Q: The target is a GLPGLI family protein: MLRGTLYYIFFSFVISTAFYSTVYGQTKLSIDDKLLQDSIYKSNKKKVLNFSMKEFDALFFEYFEKKNDASLIMTKPQFYNYTVQIATFSDRLAALYPEQKQVAEENKARWLSESYEDYLEYKASQKK

The starting design is this 64-residue minibinder: MAKIAGNLSRREKIRILRQYMEENDDSAAELAQEFMEESDDPSDREFLQQFAFFFAMRRILRAA

Folding the sequences together gives this model.
Amino acid sequence: MLRGTLYYIFFSFVISTAFYSTVYGQTKLSIDDKLLQDSIYKSNKKKVLNFSMKEFDALFFEYFEKKNDASLIMTKPQFYNYTVQIATFSDRLAALYPEQKQVAEENKARWLSESYEDYLEYKASQKK
Amino acid sequence: MAKIAGNLSRREKIRILRQYMEENDDSAAELAQEFMEESDDPSDREFLQQFAFFFAMRRILRAA
């Protein structure tokens, strides 16, 4: 019976490849932004890899709650602090389940590809 | 009615997904899939794919 872990990962992978087999609408990150992401990654890697599930739940939901709060605009360090930590958490999936490594790496890359400029454009569209 | 709620905001979807997660991981994952299947906006589908992956990963990691 595959109603457990493999079923959900396999199902998510199939949906991703069926609709978005190529990356859609990427914005290139500046060199300075990549250096900031790398700094945040190095500073938080050990902490994130040791998160309890509750700690990761809080990080994940807090990001989306703030992103969609029209009264709040995160600074660039605040924004990347969320997206880099969320991206880093995918490393636990790859380490524990090597058969899911490609899916985990693709998800990590998607999180790291979000730029602060994309975020600001999204926030501008929320006005009114 | 709620299952065909194409007018729910992203904030409302987030609140509902969190509420379902707190009660049952499987129902939260199923709801994210239903929202994604109902969406015709690529940005909204990308948002929901991130939640679907999150719930699947939670289930795997809780089993470990």

How does it sit?

A: Binder helices 1 and 3 lie against a largely helical surface. Binder I14, M21, F51 and F54 gather around an aromatic patch formed by target F56, F60, F61 and F64, while binder R18 and R58 make salt bridges with target E65 and D57. All structures and binding effects here are computed predictions, not experimental findings.

Q: The first trial is E30D+F53V. Binder E30 has no steady contact, and F53 rests against target V103 and N107. What happens?

A: The pair is predicted to be tolerated, and the starting design remains the reference. D30 stays off the interface, while V53 only grazes target N107 and R110. A large ring seems dispensable at 53.

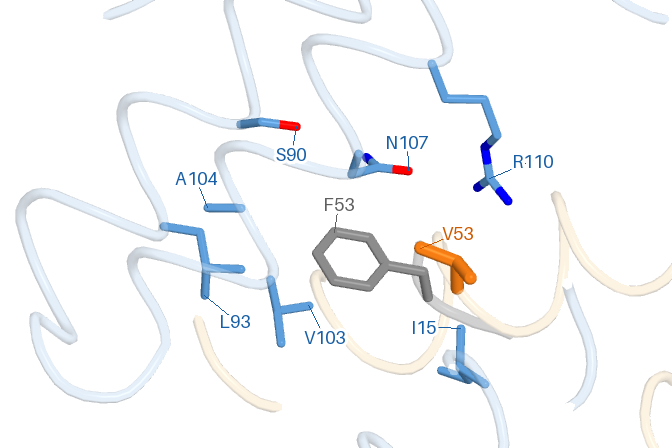
F53V near target V103, N107 and R110, with the old side chain gray, the new one orange and target residues blue. Only one of the repeated predictions is pictured each time, with dashes for its possible hydrogen bonds; the description keeps to bonds found in a majority of the models.

Q: What about L17I, where the leucine just brushes target F61?

A: It is a poorer predicted binder. I17 has no steady contact, and binder M21 and R58 lose their packing against target D57, although binder E46 reaches target Y24. Branching near the backbone may unsettle helix 1.

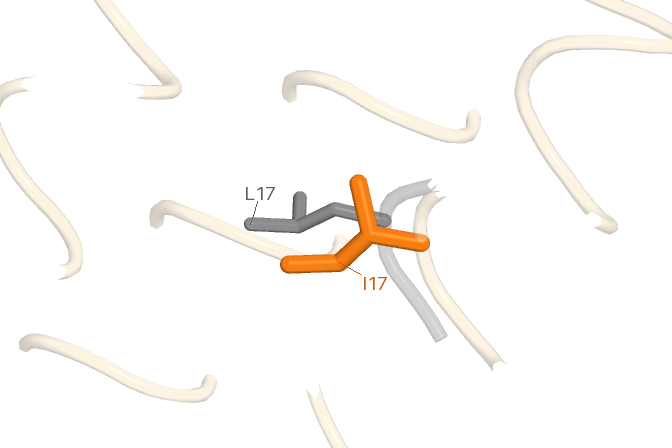
L17I, with no target residue close enough to draw.

Q: Next is M21Q+F54Y. Both old residues touch target D57 and F61, and F54 also meets target F56 and F60.

A: The modelled interaction gets weaker. Both new side chains hydrogen-bond to target D57 but leave F61. Lost nonpolar contact may outweigh the new bonds, though neither change is tested alone.

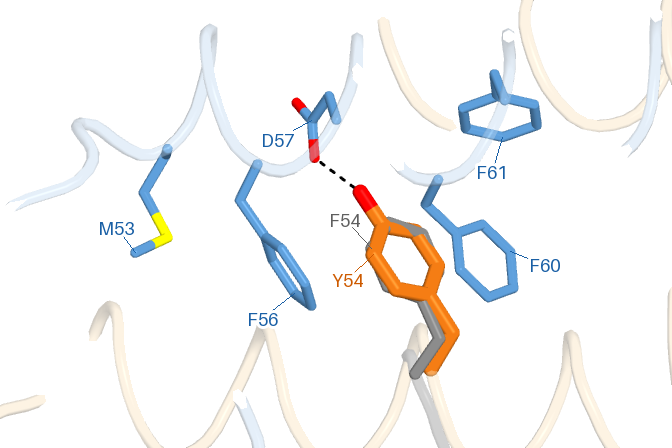
F54Y among target F56, D57, F60 and F61.

Q: And F51I+M57F? Binder F51 lies against target F60, F61 and F64, and M57 against target F56, F89 and L93.

A: The calculation disfavors this pair. I51 keeps only target F60, F57 adds target F10, and the pose shifts. Either reduced coverage of the aromatic patch or the stiffer bulk at 57 could be responsible.

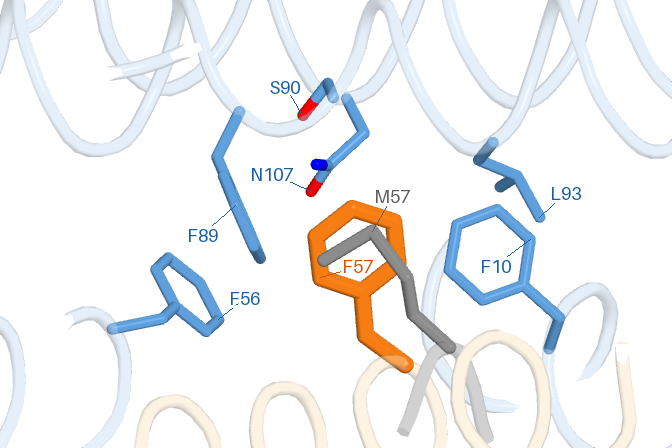
M57F beside target F10, F56, F89 and L93.

Q: M36Y+F54H replaces a methionine without steady contact and the ring against target F56, D57, F60 and F61. How does it fare?

A: It is a better predicted binder and becomes the reference. Y36 reaches target F13. H54 gives up target F61 but keeps its other neighbors and hydrogen-bonds to D57. A polar ring plausibly suits this border between aromatic and acidic residues, but the credit belongs to the pair.

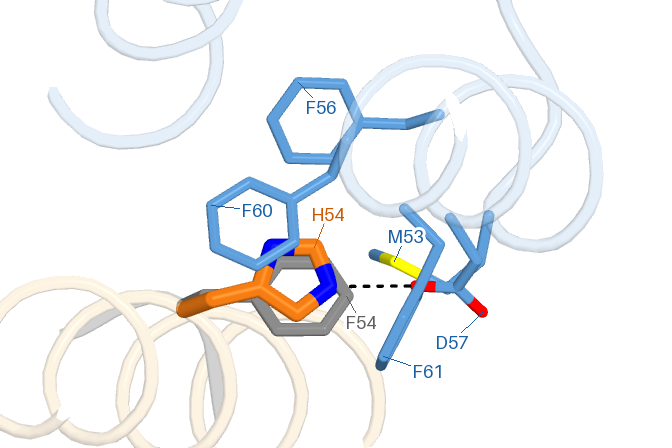
F54H next to target F56, D57 and F60.

Q: What does F53H do to the contact with target V103 and N107?

A: The change is predicted to be damaging. H53 just skims target N107, the pose shifts, and binder Q50 meets target R110. Since valine is tolerated with little contact, polarity may matter more here than lost packing.

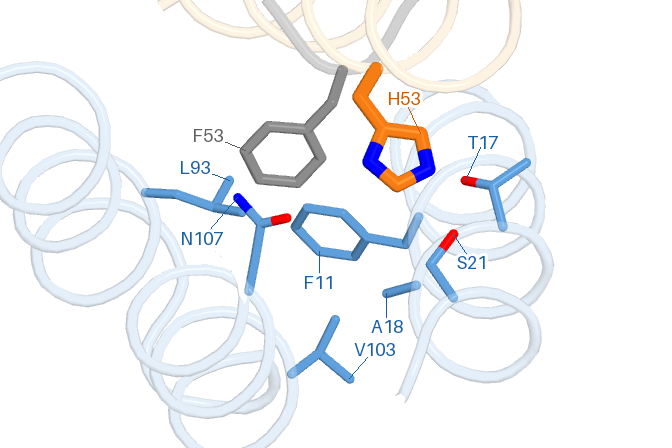
F53H near target L93, V103 and N107.

Q: Now take R11F+M21E. Binder R11 touches target N68 and D69, and M21 touches target D57 and F61.

A: This is a far poorer predicted binder. F11 lies against target E65 and N68, while E21 keeps target F61 but brings its negative charge close to D57. Repulsion there and the loss of a positive charge beside acidic residues could both contribute.

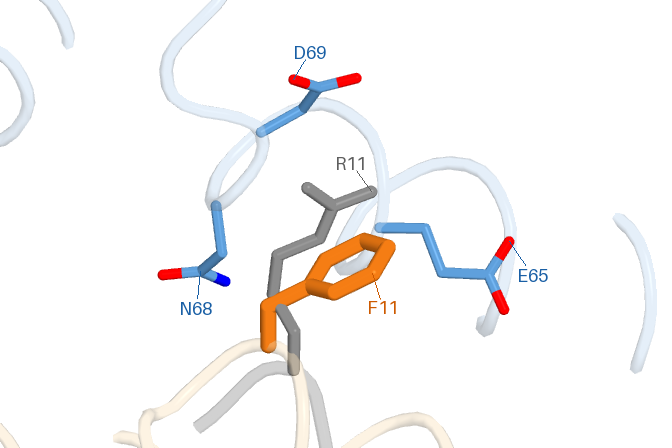
R11F beside target E65, N68 and D69.

Q: How about R10Q+M57N? Binder R10 contacts target N68 and hydrogen-bonds to target Y122; M57 nestles among target F56, F89 and L93.

A: The modelled interaction gets much weaker. Q10 preserves the arginine's contacts, but N57 retains only target L93. A short polar side chain in a hydrophobic pocket is the likelier cause, though not isolated. New bonds from binder E46 and Q50 to target R110 and W111, respectively, do not compensate.

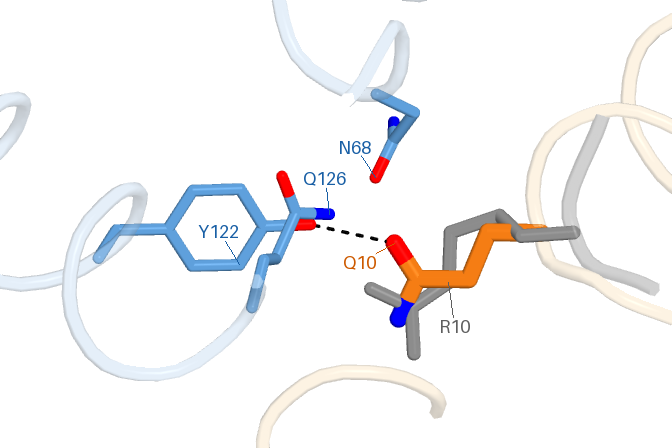
R10Q near target N68, Y122 and Q126.

Q: M21H changes only the methionine against target D57 and F61. What follows?

A: It is disfavored by the calculation. H21 keeps both neighbors and hydrogen-bonds to D57, and binder Q50 reaches target R110, but binder I14 loses target F61. With glutamine and glutamate also appearing in poorer designs, this position seems to prefer a flexible nonpolar chain.

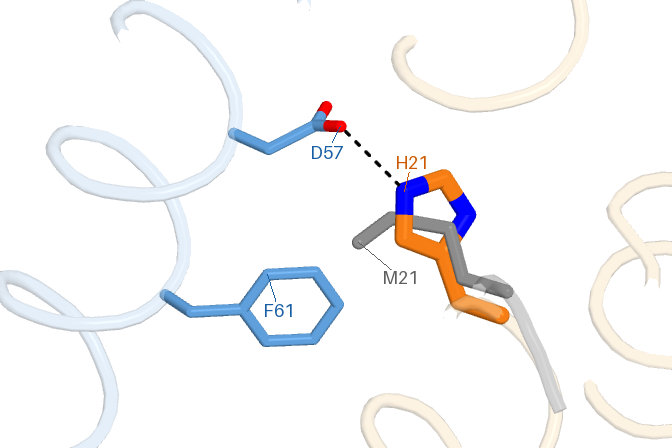
M21H beside target D57 and F61.

Q: And A56R, at an alanine with no steady contact in the reference?

A: The result is a poorer predicted binder. R56 reaches target F13, with no salt bridge for its charge. The contacts do not explain the decline.

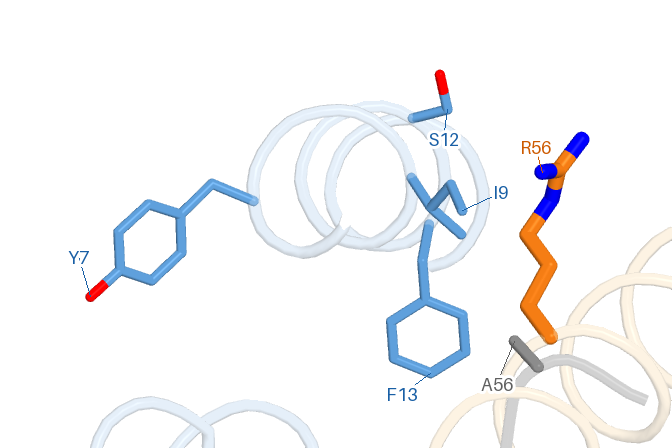
A56R near target Y7, I9, S12 and F13.

Q: Consider L17F+H54Y. Binder L17 grazes target F61, while H54 touches target F56, D57 and F60 and hydrogen-bonds to D57.

A: Predicted binding is about the same, so the reference stands. F17 settles against target F61, and Y54 keeps F56, F60 and the hydrogen bond. Tyrosine can apparently fill histidine's role, which casts suspicion on M21Q in the earlier pair.

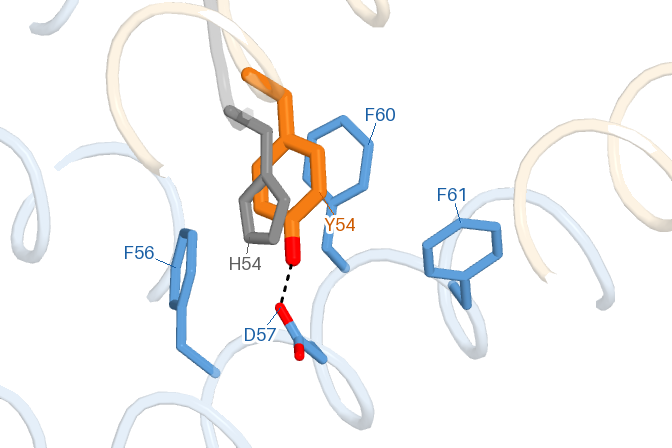
H54Y among target F56, D57, F60 and F61.

Q: What of R18W+A52Y? Binder R18 lies on target F61 and pairs with target E65; A52 has only a glancing contact with target F10.

A: Together they are predicted to be damaging. W18 spreads over target D57, A58 and F61, and Y52 meets target F10 and V14. Binder R11 and R15 take over the pairing with E65, so the lost salt bridge is an incomplete explanation. The added bulk may fit poorly.

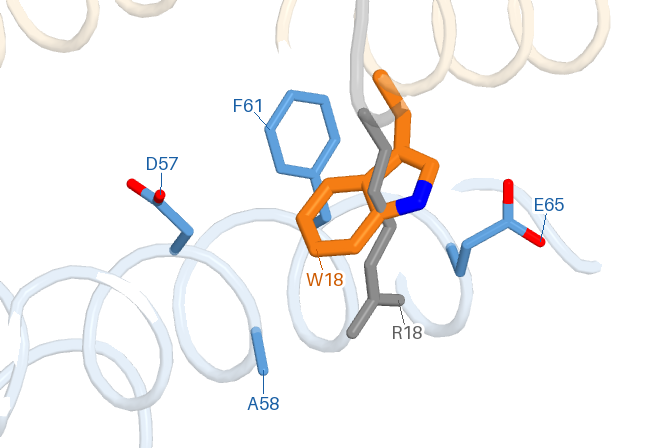
R18W near target D57, A58, F61 and E65.

Q: D26R+F53Y changes an aspartate without steady contact and the ring against target V103 and N107. What is the outcome?

A: The modelled interaction weakens. R26 stays off the interface, while Y53 touches target F10, L93 and N107 and hydrogen-bonds to S90. As with histidine, a polar group may be unwelcome at 53, but D26R could share the blame.

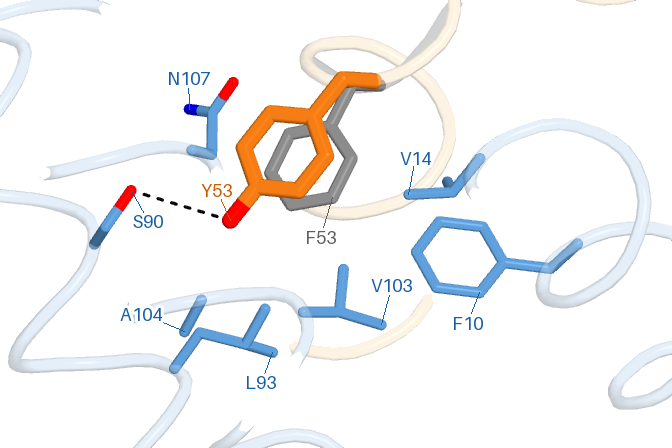
F53Y near target F10, S90, L93 and N107.

Q: And R45K, where the arginine has no steady target contact?

A: The calculation is essentially indifferent, and the change is not kept. K45 makes no steady contact either and preserves the charge, which probably explains it.

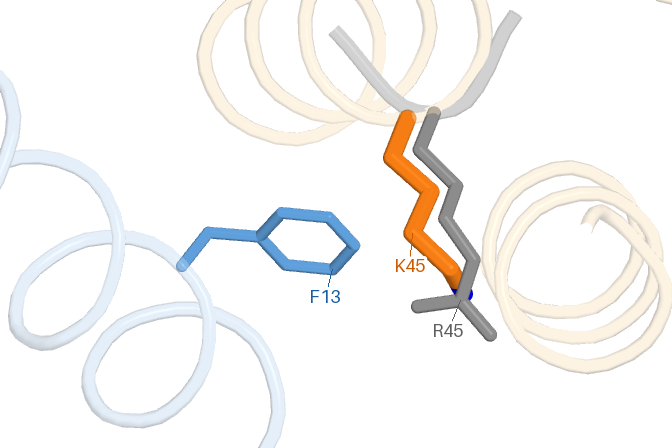
R45K with target F13 nearby.

Q: Y36W+F51W enlarges the rings touching target F13 and the target F60, F61 and F64 patch, respectively. How does that go?

A: It is predicted to be tolerated, without displacing the reference. W36 moves to target I15. W51 covers the same patch, but binder I14 loses target F61, F64 and N68. The larger ring may simply take space from its neighbor.

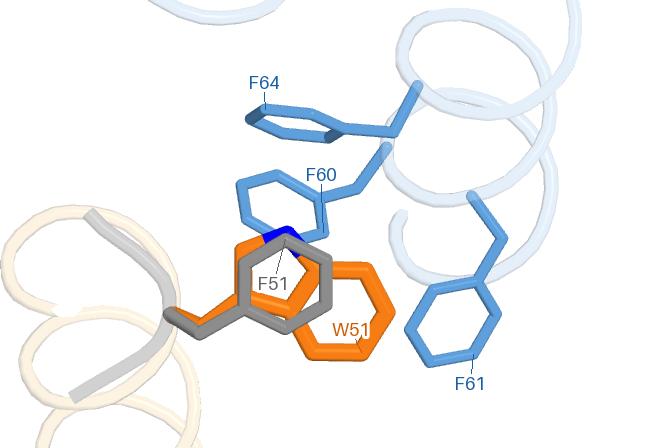
F51W against target F60, F61 and F64.

Q: What about I60L? The isoleucine touches target L93 and Y97, with a backbone hydrogen bond to Y97.

A: This change is predicted to be advantageous and joins the reference. L60 keeps the packing and hydrogen bond with target Y97, while binder F53 gains target L93. Leucine's shape and greater helix preference may help helix 3 settle.

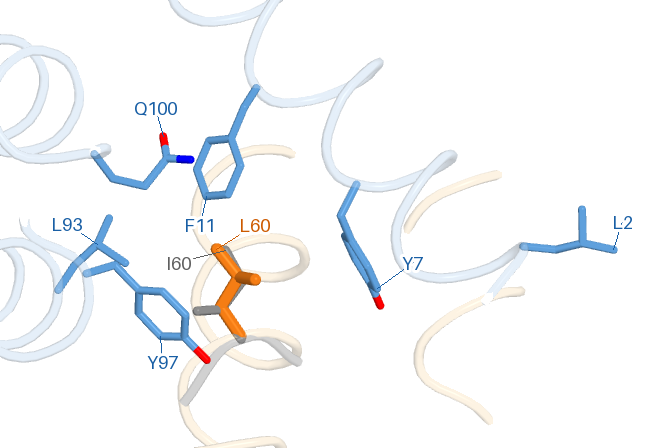
I60L near target F11, L93 and Y97.

Q: Next is Q50R+H54Y. Binder Q50 touches target F64 and W111; H54 sits by target F56 and F60, hydrogen-bonded to D57.

A: The modelled interaction is about unchanged, and neither change is kept. R50 adds contact with target R110 and a salt bridge to E114, and Y54 adds target F61. Binder L61 gains target R92, but binder F53 loses target L93, so gains and losses may cancel.

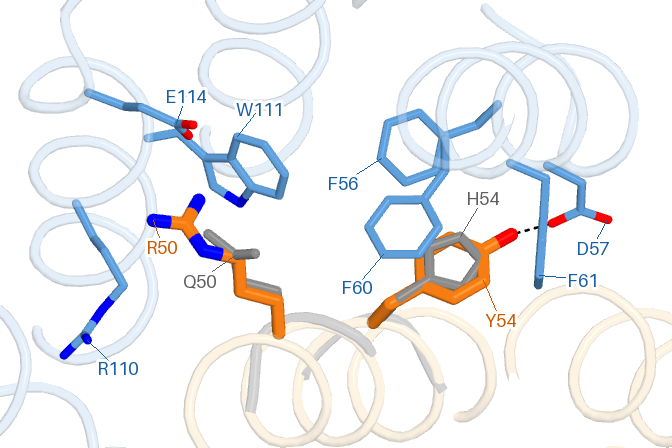
H54Y and Q50R, with target D57, F61, R110, W111 and E114.

Q: And F47M+Q50R? Binder F47 hardly reaches target F64, while Q50 lies against F64 and W111.

A: The calculation favors this pair, making it the reference. M47 fits against target F64. R50 touches target F64, R110 and W111 and bridges to E114, despite R110's like charge. Flexible methionine may complement the arginine, though neither change is isolated.

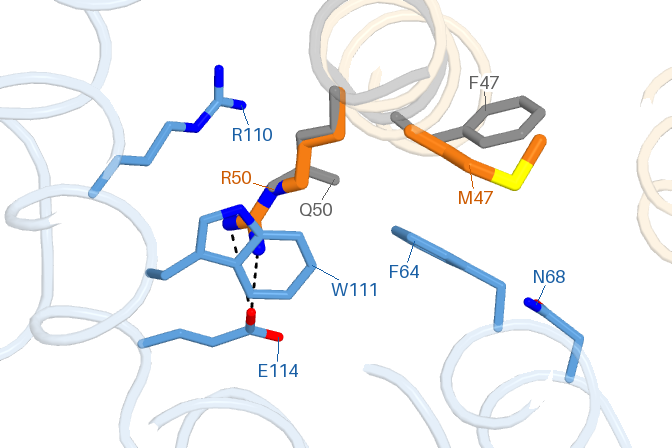
Q50R and F47M near target F64, R110, W111 and E114.

Q: Which design is best overall?

A: The one carrying M36Y+F47M+Q50R+F54H+I60L, a far better predicted binder than the start, with a confidently modelled interface.

Its sequence is: MAKIAGNLSRREKIRILRQYMEENDDSAAELAQEFYEESDDPSDREMLQRFAFHFAMRRLLRAA

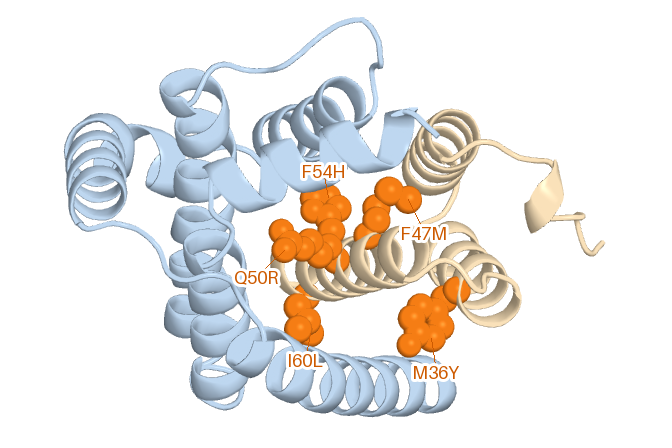
The final complex, with the target pale blue, the binder pale orange and changed side chains as orange spheres.

Q: What does this target want from a binder?

A: The predictions favor nonpolar coverage of its aromatic patch, supplied by binder I14, M21, M47 and a large ring at 51. Further along, they favor binder M57 in the pocket of target F56, F89 and L93, a nonpolar residue at 53, and leucine at 60 against target Y97.

At the edges, the best design has a ring at 54 that hydrogen-bonds to target D57, and arginines at 18, 50 and 58 paired with target E65, E114 and D57. Binder R10 and R11 flank target N68.

The predictions argue against polar residues at binder 21, 53 and 57, especially an acid near target D57, and against isoleucine at 17 or arginine at 56. Several of these lessons rest on paired changes and remain tentative. Extra bulk or an extra hydrogen bond is no guarantee of stronger predicted binding.